The site on this target poses a mixed chemical problem. Strands and helices offer a broad, greasy surface, which rewards carbon-rich side chains that shut out water. Charged and polar groups fringe that surface, and they lose water too when a partner arrives, so they need compensation. A good binder has to serve both without crowding either.

The target is the type-2 KH domain of GTPase Era from Lactobacillus delbrueckii subsp. bulgaricus, a fold known for binding RNA. Structures and binding changes alike were computed, and no measurement has confirmed them.

Target sequence: IREQILRLTDQEVPHSTAVWVDQMNQRINGKLQIDATIFVEKDGQKRIIIGQRGSMIKQIGMRSRKEIENLLGEKVNLKLWVKVRR

Starting binder, a 94-residue minibinder: QKAYSAAALVEALSSEDSEEHIRLLLAAHAALDGVVALTVKNPEEIESTISFLEKIEEIVDELRASASEDNRRTLRKASRFIRRAIRRLERKLS

The two are predicted to dock like this:
Amino acid sequence: IREQILRLTDQEVPHSTAVWVDQMNQRINGKLQIDATIFVEKDGQKRIIIGQRGSMIKQIGMRSRKEIENLLGEKVNLKLWVKVRR
Amino acid sequence: QKAYSAAALVEALSSEDSEEHIRLLLAAHAALDGVVALTVKNPEEIESTISFLEKIEEIVDELRASASEDNRRTLRKASRFIRRAIRRLERKLS
């Protein structure tokens, strides 16, 4: 299984946005805590992900939290950061 | 010029020995990668984003084949969500 998964990285397509799960599997007040960072390549991409007055990152956070809760069947607290990394 | 949400997921999975942790990681990645992917509007990025989501789908489906009943249910939902995101991106190219 791990060998098959590792082979997938040898043929991976370049992609300008990357998600990194920084921490998970802690439960605080009955909620699973998930911290994640969205990496983008350029400042312009960061602006798009954050959106006007933070509207886009807020939508991303709400939609992601709801989908994670749907997938796992438990409540989740999701904290997101956006960083530029080349 | 490097990737690489799928690479990040594969690297994290290589260090996990718990089926529960693998389930949580895949759920978090599938949701976040899918939702973020749907914000992409540049046609060149849409094509690479579809390819990246297809890699995530492959990883999810591979792990689903050997997963416990509860994990299979979670991974099936993740696969469906990713496929839905791919279809929405494909419509943007039309």

The starting binder was the first reference. Its helix 2 supplied much of the greasy contact: L25 met the target's V21 and M24, L32 met V19, S64 and L80, and V35 met I60, R63 and S64. Helices 1, 3 and 4 contacted the surroundings. Each mutant below was compared with the reference of its moment, and replaced it only if predicted binding improved.

## Mutant 1: A27V/E45D

This double substitution was computed to be strongly unfavorable, and the reference stayed. In the reference, binder A27 on helix 2 rested against the target's helical L71 and L72, while E45 on helix 3 hydrogen-bonded to target Q45. Neither new side chain could be placed reliably in the model, so the contacts do not explain the result or divide the blame.

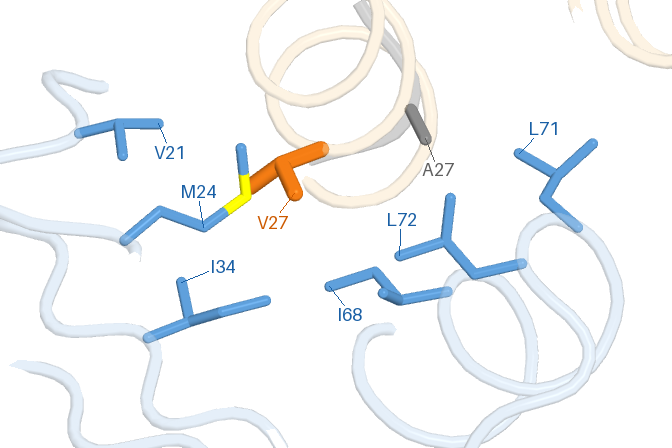
A27V in close-up, with the old side chain in gray, the new one in orange and target residues V21, M24, I34, I68, L71 and L72 in blue. The close-ups each come from a single predicted structure, whose polar contacts are dashed; only those that persist from model to model count as bonds in the text.

## Mutant 2: A12R/F81Y

The pair came out far behind in the prediction, so the reference was kept. On helix 1, A12 had no steady target contact; R12 lay against W20 and V21 on a target strand and hydrogen-bonded to the backbone of V21. On helix 4, residue 81 touched target E67 both before and after. The new contacts looked helpful, so they do not account for the loss.

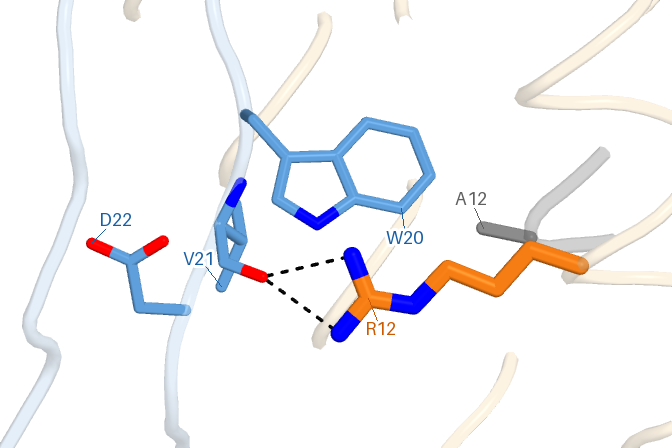
A12R in close-up, with target residues W20, V21 and D22.

## Mutant 3: A3S/S5Q

Predicted binding was weaker, and the reference did not change. A3, in the binder's first loop, had only grazed P14 and H15, and S3 made no steady contact. At the start of helix 1, Q5 kept the touch on A18 and added T17. Elsewhere, L32 lost L80 and T74 lost L71. Those lost contacts may have mattered, but the two substitutions cannot be separated.

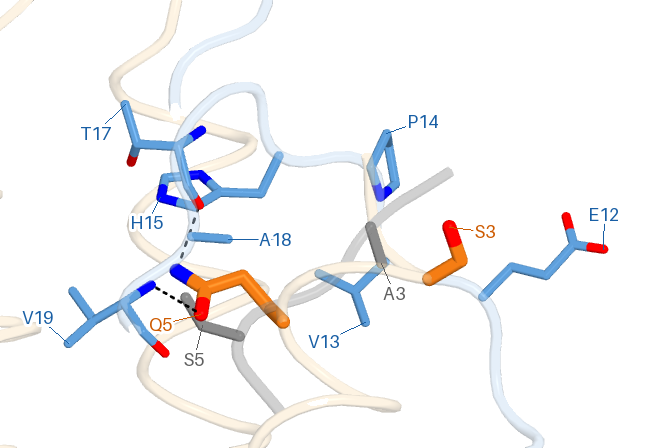
S5Q and A3S in close-up, with target residues E12, V13, P14, H15, T17, A18 and V19.

## Mutant 4: E16D

This single substitution was computed to be strongly unfavorable; the reference stood. The backbone of E16, in the loop between helices 1 and 2, had hydrogen-bonded to target R2, and D16 only grazed that residue. Aspartate keeps the negative charge but is shorter, so the loop may have settled differently. A7, H21 and R23 also lost contacts with E12, N25 and L72, respectively.

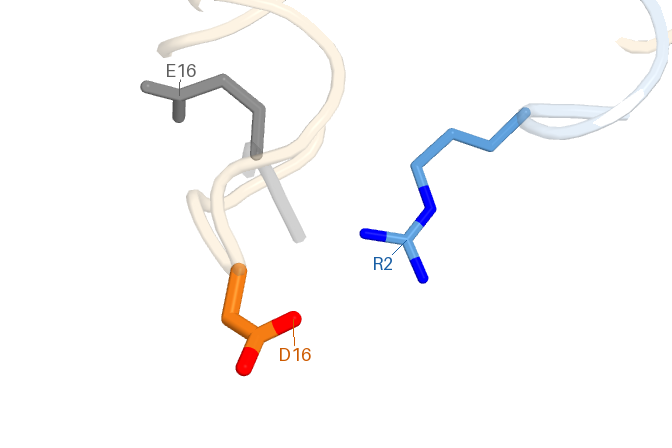
E16D in close-up, with target residue R2.

## Mutant 5: A3Y

The prediction was essentially unchanged, and the reference was retained. Tyrosine is far larger than alanine, yet Y3 only skimmed the target, at P14, H15 and E41. The backbone hydrogen bond from A7 to E12 disappeared. With so little contact before or after, a neutral result is plausible: this loop position seems to sit at the margin of the interface.

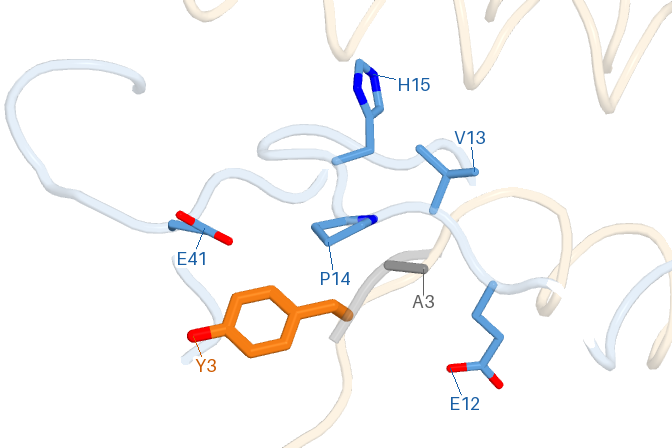
A3Y in close-up, with target residues E12, V13, P14, H15 and E41.

## Mutant 6: A12R/K41E

This pair came out ahead in the prediction and became the new reference. R12 again lay against W20 and V21 and hydrogen-bonded to the backbone of V21. Residue 41, in the loop after helix 2, had no steady target contact as either lysine or glutamate. The arginine's contacts offer a likely reason for the gain, but the same contacts accompanied a large loss in mutant 2. The partner substitution therefore matters, or something the contacts do not show.

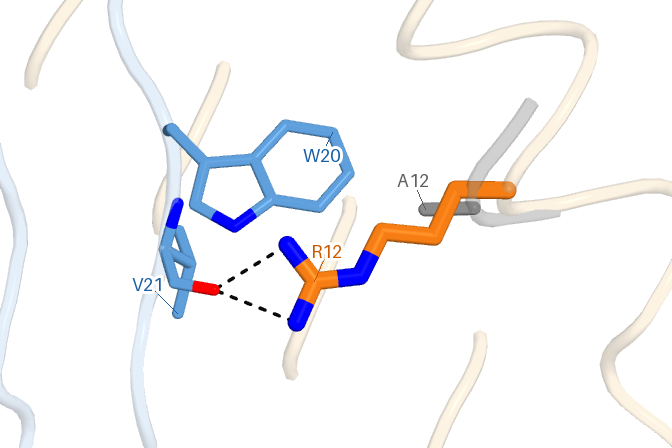
A12R in close-up, with target residues W20 and V21.

## Mutant 7: L24R

Predicted binding was stronger, and this mutant became the reference. L24 on helix 2 had lain against M24, L32 and L72. R24 kept all three, then added a hydrogen bond to Q26 and a salt bridge with E74. Arginine's long carbon chain suits greasy neighbors, while its positive charge suits the glutamate, which probably explains the gain. It came despite the loss of a salt bridge between binder E20 and target R27.

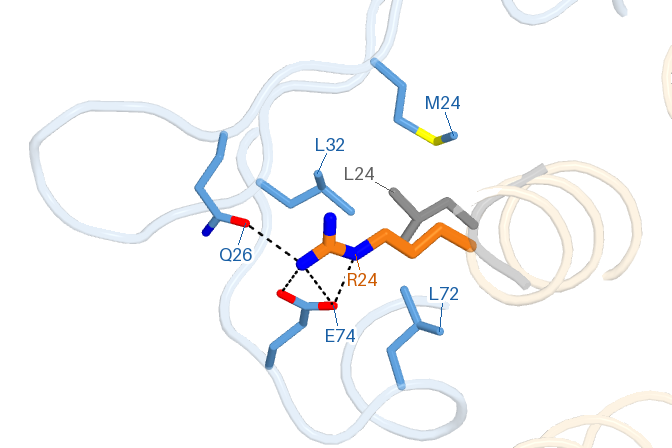
L24R in close-up, with target residues M24, Q26, L32, L72 and E74.

## Mutant 8: T49F

The substitution was computed to be unfavorable, leaving the reference in place. T49, on helix 3, had touched H15 in a target loop; F49 touched T17 on the neighboring strand instead. I59 gained I5, but K2 lost W20. A large aromatic ring may simply have fitted poorly where a small side chain had served.

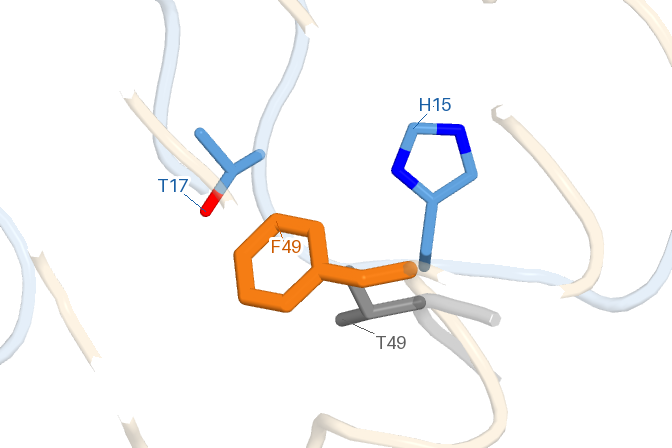
T49F in close-up, with target residues H15 and T17.

## Mutant 9: H21L

This mutant came out behind in the prediction, and the reference remained. Residue 21, on helix 2, met target M24 as histidine and as leucine, so the local contact hardly changed. The whole binder shifted in the model, however: K2 and A8 lost W20, and A7 lost T9, while I22, L26 and I56 found new greasy partners. Leucine gives up histidine's polarity, but the contacts do not show that this caused the shift.

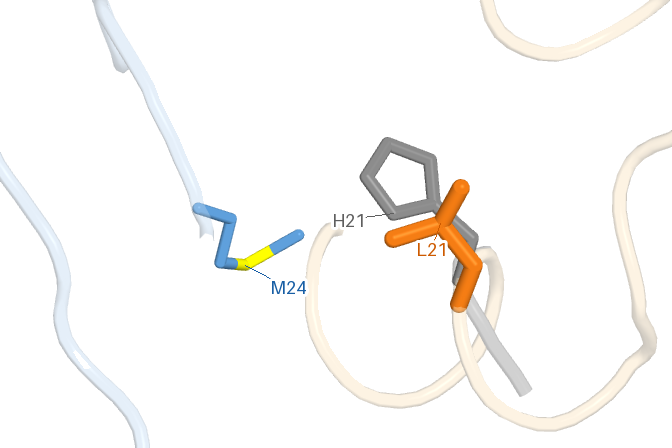
H21L in close-up, with target residue M24.

## Mutant 10: H21E/A27V

Predicted binding was weaker, so the reference was kept. E21 lost the contact with M24 and only brushed N25, whereas V27 still rested on L71 and L72. Nearby, R24 lost its hydrogen bond to Q26 and came close to R27, which carries the same charge. That repulsion may have contributed, though neither substitution can be singled out.

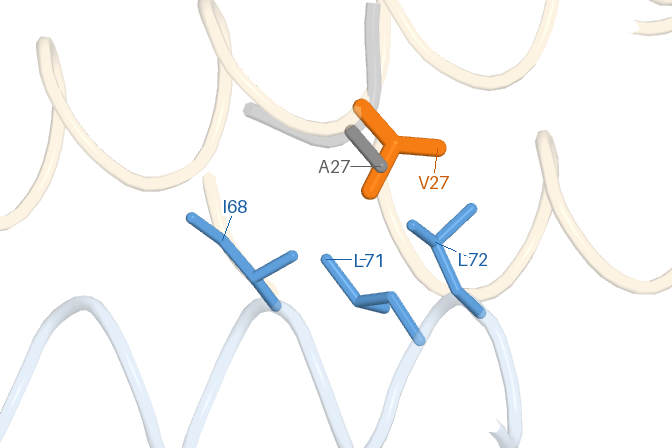
A27V in close-up, with target residues I68, L71 and L72.

## Mutant 11: A27V/F81Y

The combination was computed to be unfavorable, with no change of reference. V27 held the same two leucines as A27, and Y81 held E67 as F81 had. T74 lost its hydrogen bond to the backbone of L71, and K2 lost W20. The extra bulk of valine may have disturbed a close fit, but the tyrosine could equally be responsible.

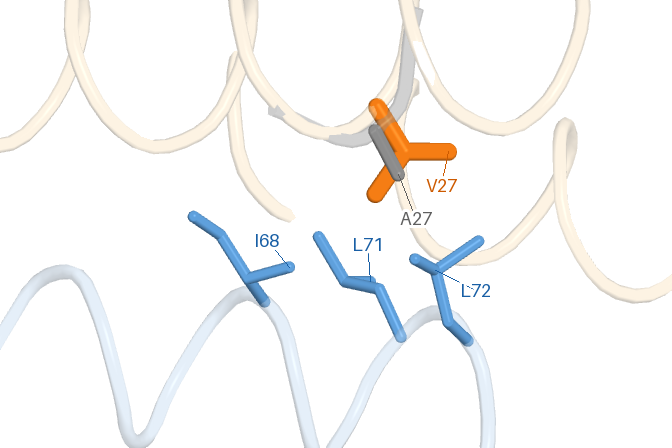
A27V in close-up, with target residues I68, L71 and L72.

## Mutant 12: R24K

This substitution left the prediction about level, and the reference stayed. K24 reproduced every contact of R24: M24, L32 and L72, the hydrogen bond to Q26 and the salt bridge with E74. Only K2's touch on W20 was lost. Both side chains are long and positively charged, which probably explains the near tie.

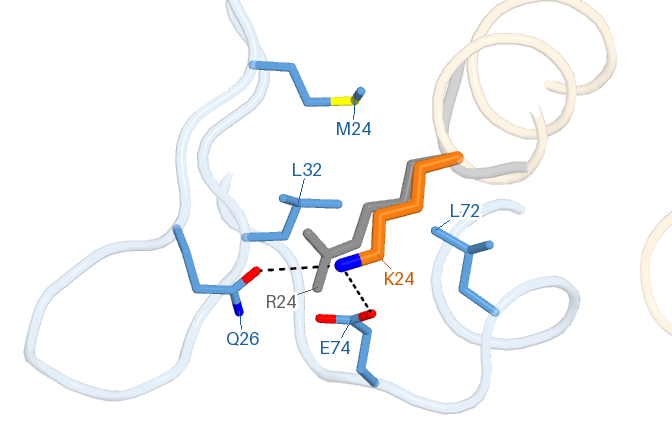
R24K in close-up, with target residues M24, Q26, L32, L72 and E74.

## Mutant 13: E45R

Here the prediction fell far behind, and the reference was untouched. By this stage E45, on helix 3, only grazed Q45. R45 reversed the charge and lay against T17 instead. Binder E62 gained a salt bridge with target R7, but K77 lost its hydrogen bond to the backbone of N70. These modest exchanges do not clearly explain so large a drop.

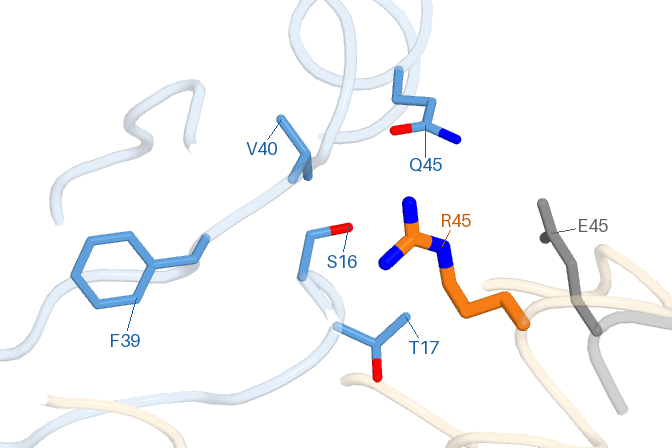
E45R in close-up, with target residues S16, T17, F39, V40 and Q45.

## Mutant 14: A7R/A28M

Predicted binding was weaker despite added contacts, and the reference held. On helix 1, R7 kept A7's touch on T9 and hydrogen-bonded to its backbone. On helix 2, M28 lay firmly against V21, M24, I34 and I68, where A28 had only grazed the surface. L25 lost M24, and H29 lost W20. Extra bulk may have displaced these neighbors, although the pair leaves the source uncertain.

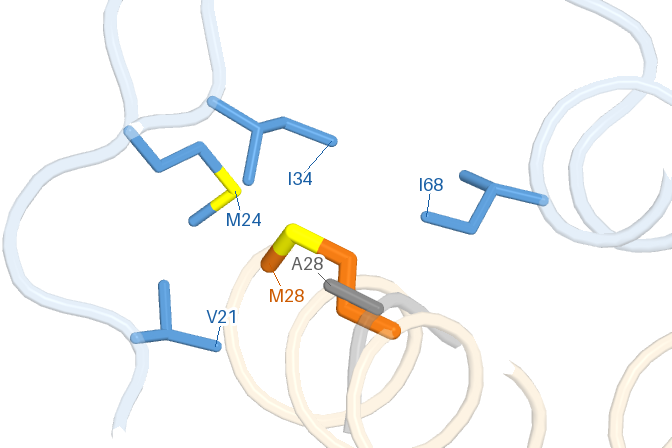
A28M in close-up, with target residues V21, M24, I34 and I68.

## Mutant 15: R24Y

This substitution came out behind in the prediction, so R24 remained in the reference. Y24 still covered M24, L32 and L72, and it hydrogen-bonded to E74. It lost the salt bridge with E74 and the hydrogen bond to Q26. Tyrosine offers size and polarity but no positive charge, a likely reason for the weaker result.

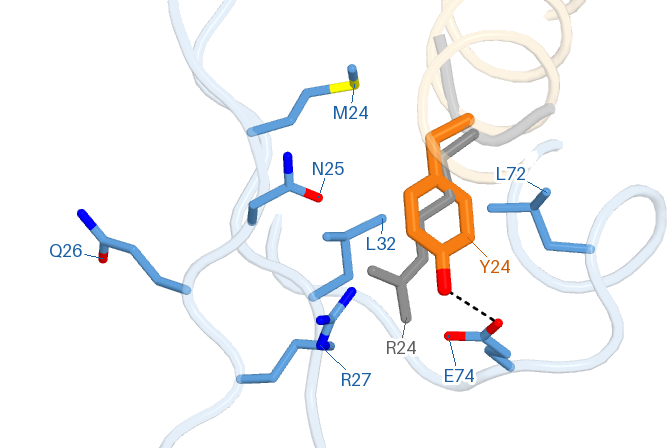
R24Y in close-up, with target residues M24, N25, Q26, R27, L32, L72 and E74.

## Mutant 16: A28M/E58F

The pair was computed to be strongly unfavorable, and the reference did not move. M28 again spread over V21, M24, I34 and I68. On helix 3, E58 had touched L8, and F58 touched both I5 and L8. More greasy contact did not bring stronger predicted binding; perhaps the added bulk strained the fit, but the contacts alone cannot show it.

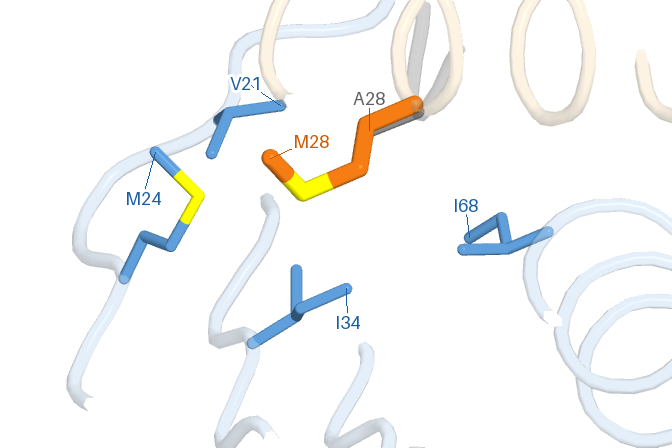
A28M in close-up, with target residues V21, M24, I34 and I68.

## The best design and what the site wants

The best design was mutant 7, which carries A12R, K41E and L24R. Its predicted binding is much stronger than that of the starting binder.

Final binder: QKAYSAAALVERLSSEDSEEHIRRLLAAHAALDGVVALTVENPEEIESTISFLEKIEEIVDELRASASEDNRRTLRKASRFIRRAIRRLERKLS

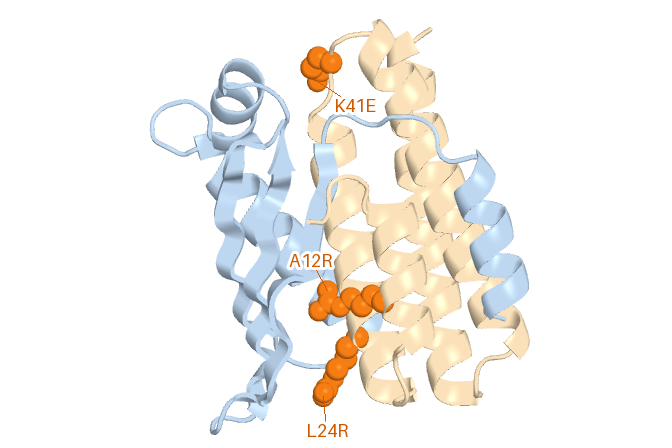
The whole final complex, with the target in pale blue, the binder in pale orange and the side chains that differ from the start as orange spheres.

The clearest lesson is at binder position 24. The predictions favor a long, positively charged side chain there, one that can lie along M24, L32 and L72 while meeting E74. Arginine and lysine came out level, and leucine and tyrosine each fell behind arginine. At position 12, arginine can reach W20 and the backbone of V21, but its value is less certain because its two pairings had opposite outcomes.

Helix 2 carries the greasy center through L25, L32, V35 and V36, none of which was varied. Around it, the predictions favor restraint. Alanine looks safest at 27 and 28, since valine and methionine fell behind each time, though always alongside another substitution. The same doubt applies to tyrosine at 81, where phenylalanine is the safer choice.

Threonine at 49 and histidine at 21 were favored over phenylalanine and leucine in single substitutions. Glutamate was strongly favored over aspartate at 16 and over arginine at 45. Position 3 tolerated tyrosine without benefit. What to avoid, on these predictions, is bulk added for its own sake: more contacts often accompanied weaker predicted binding.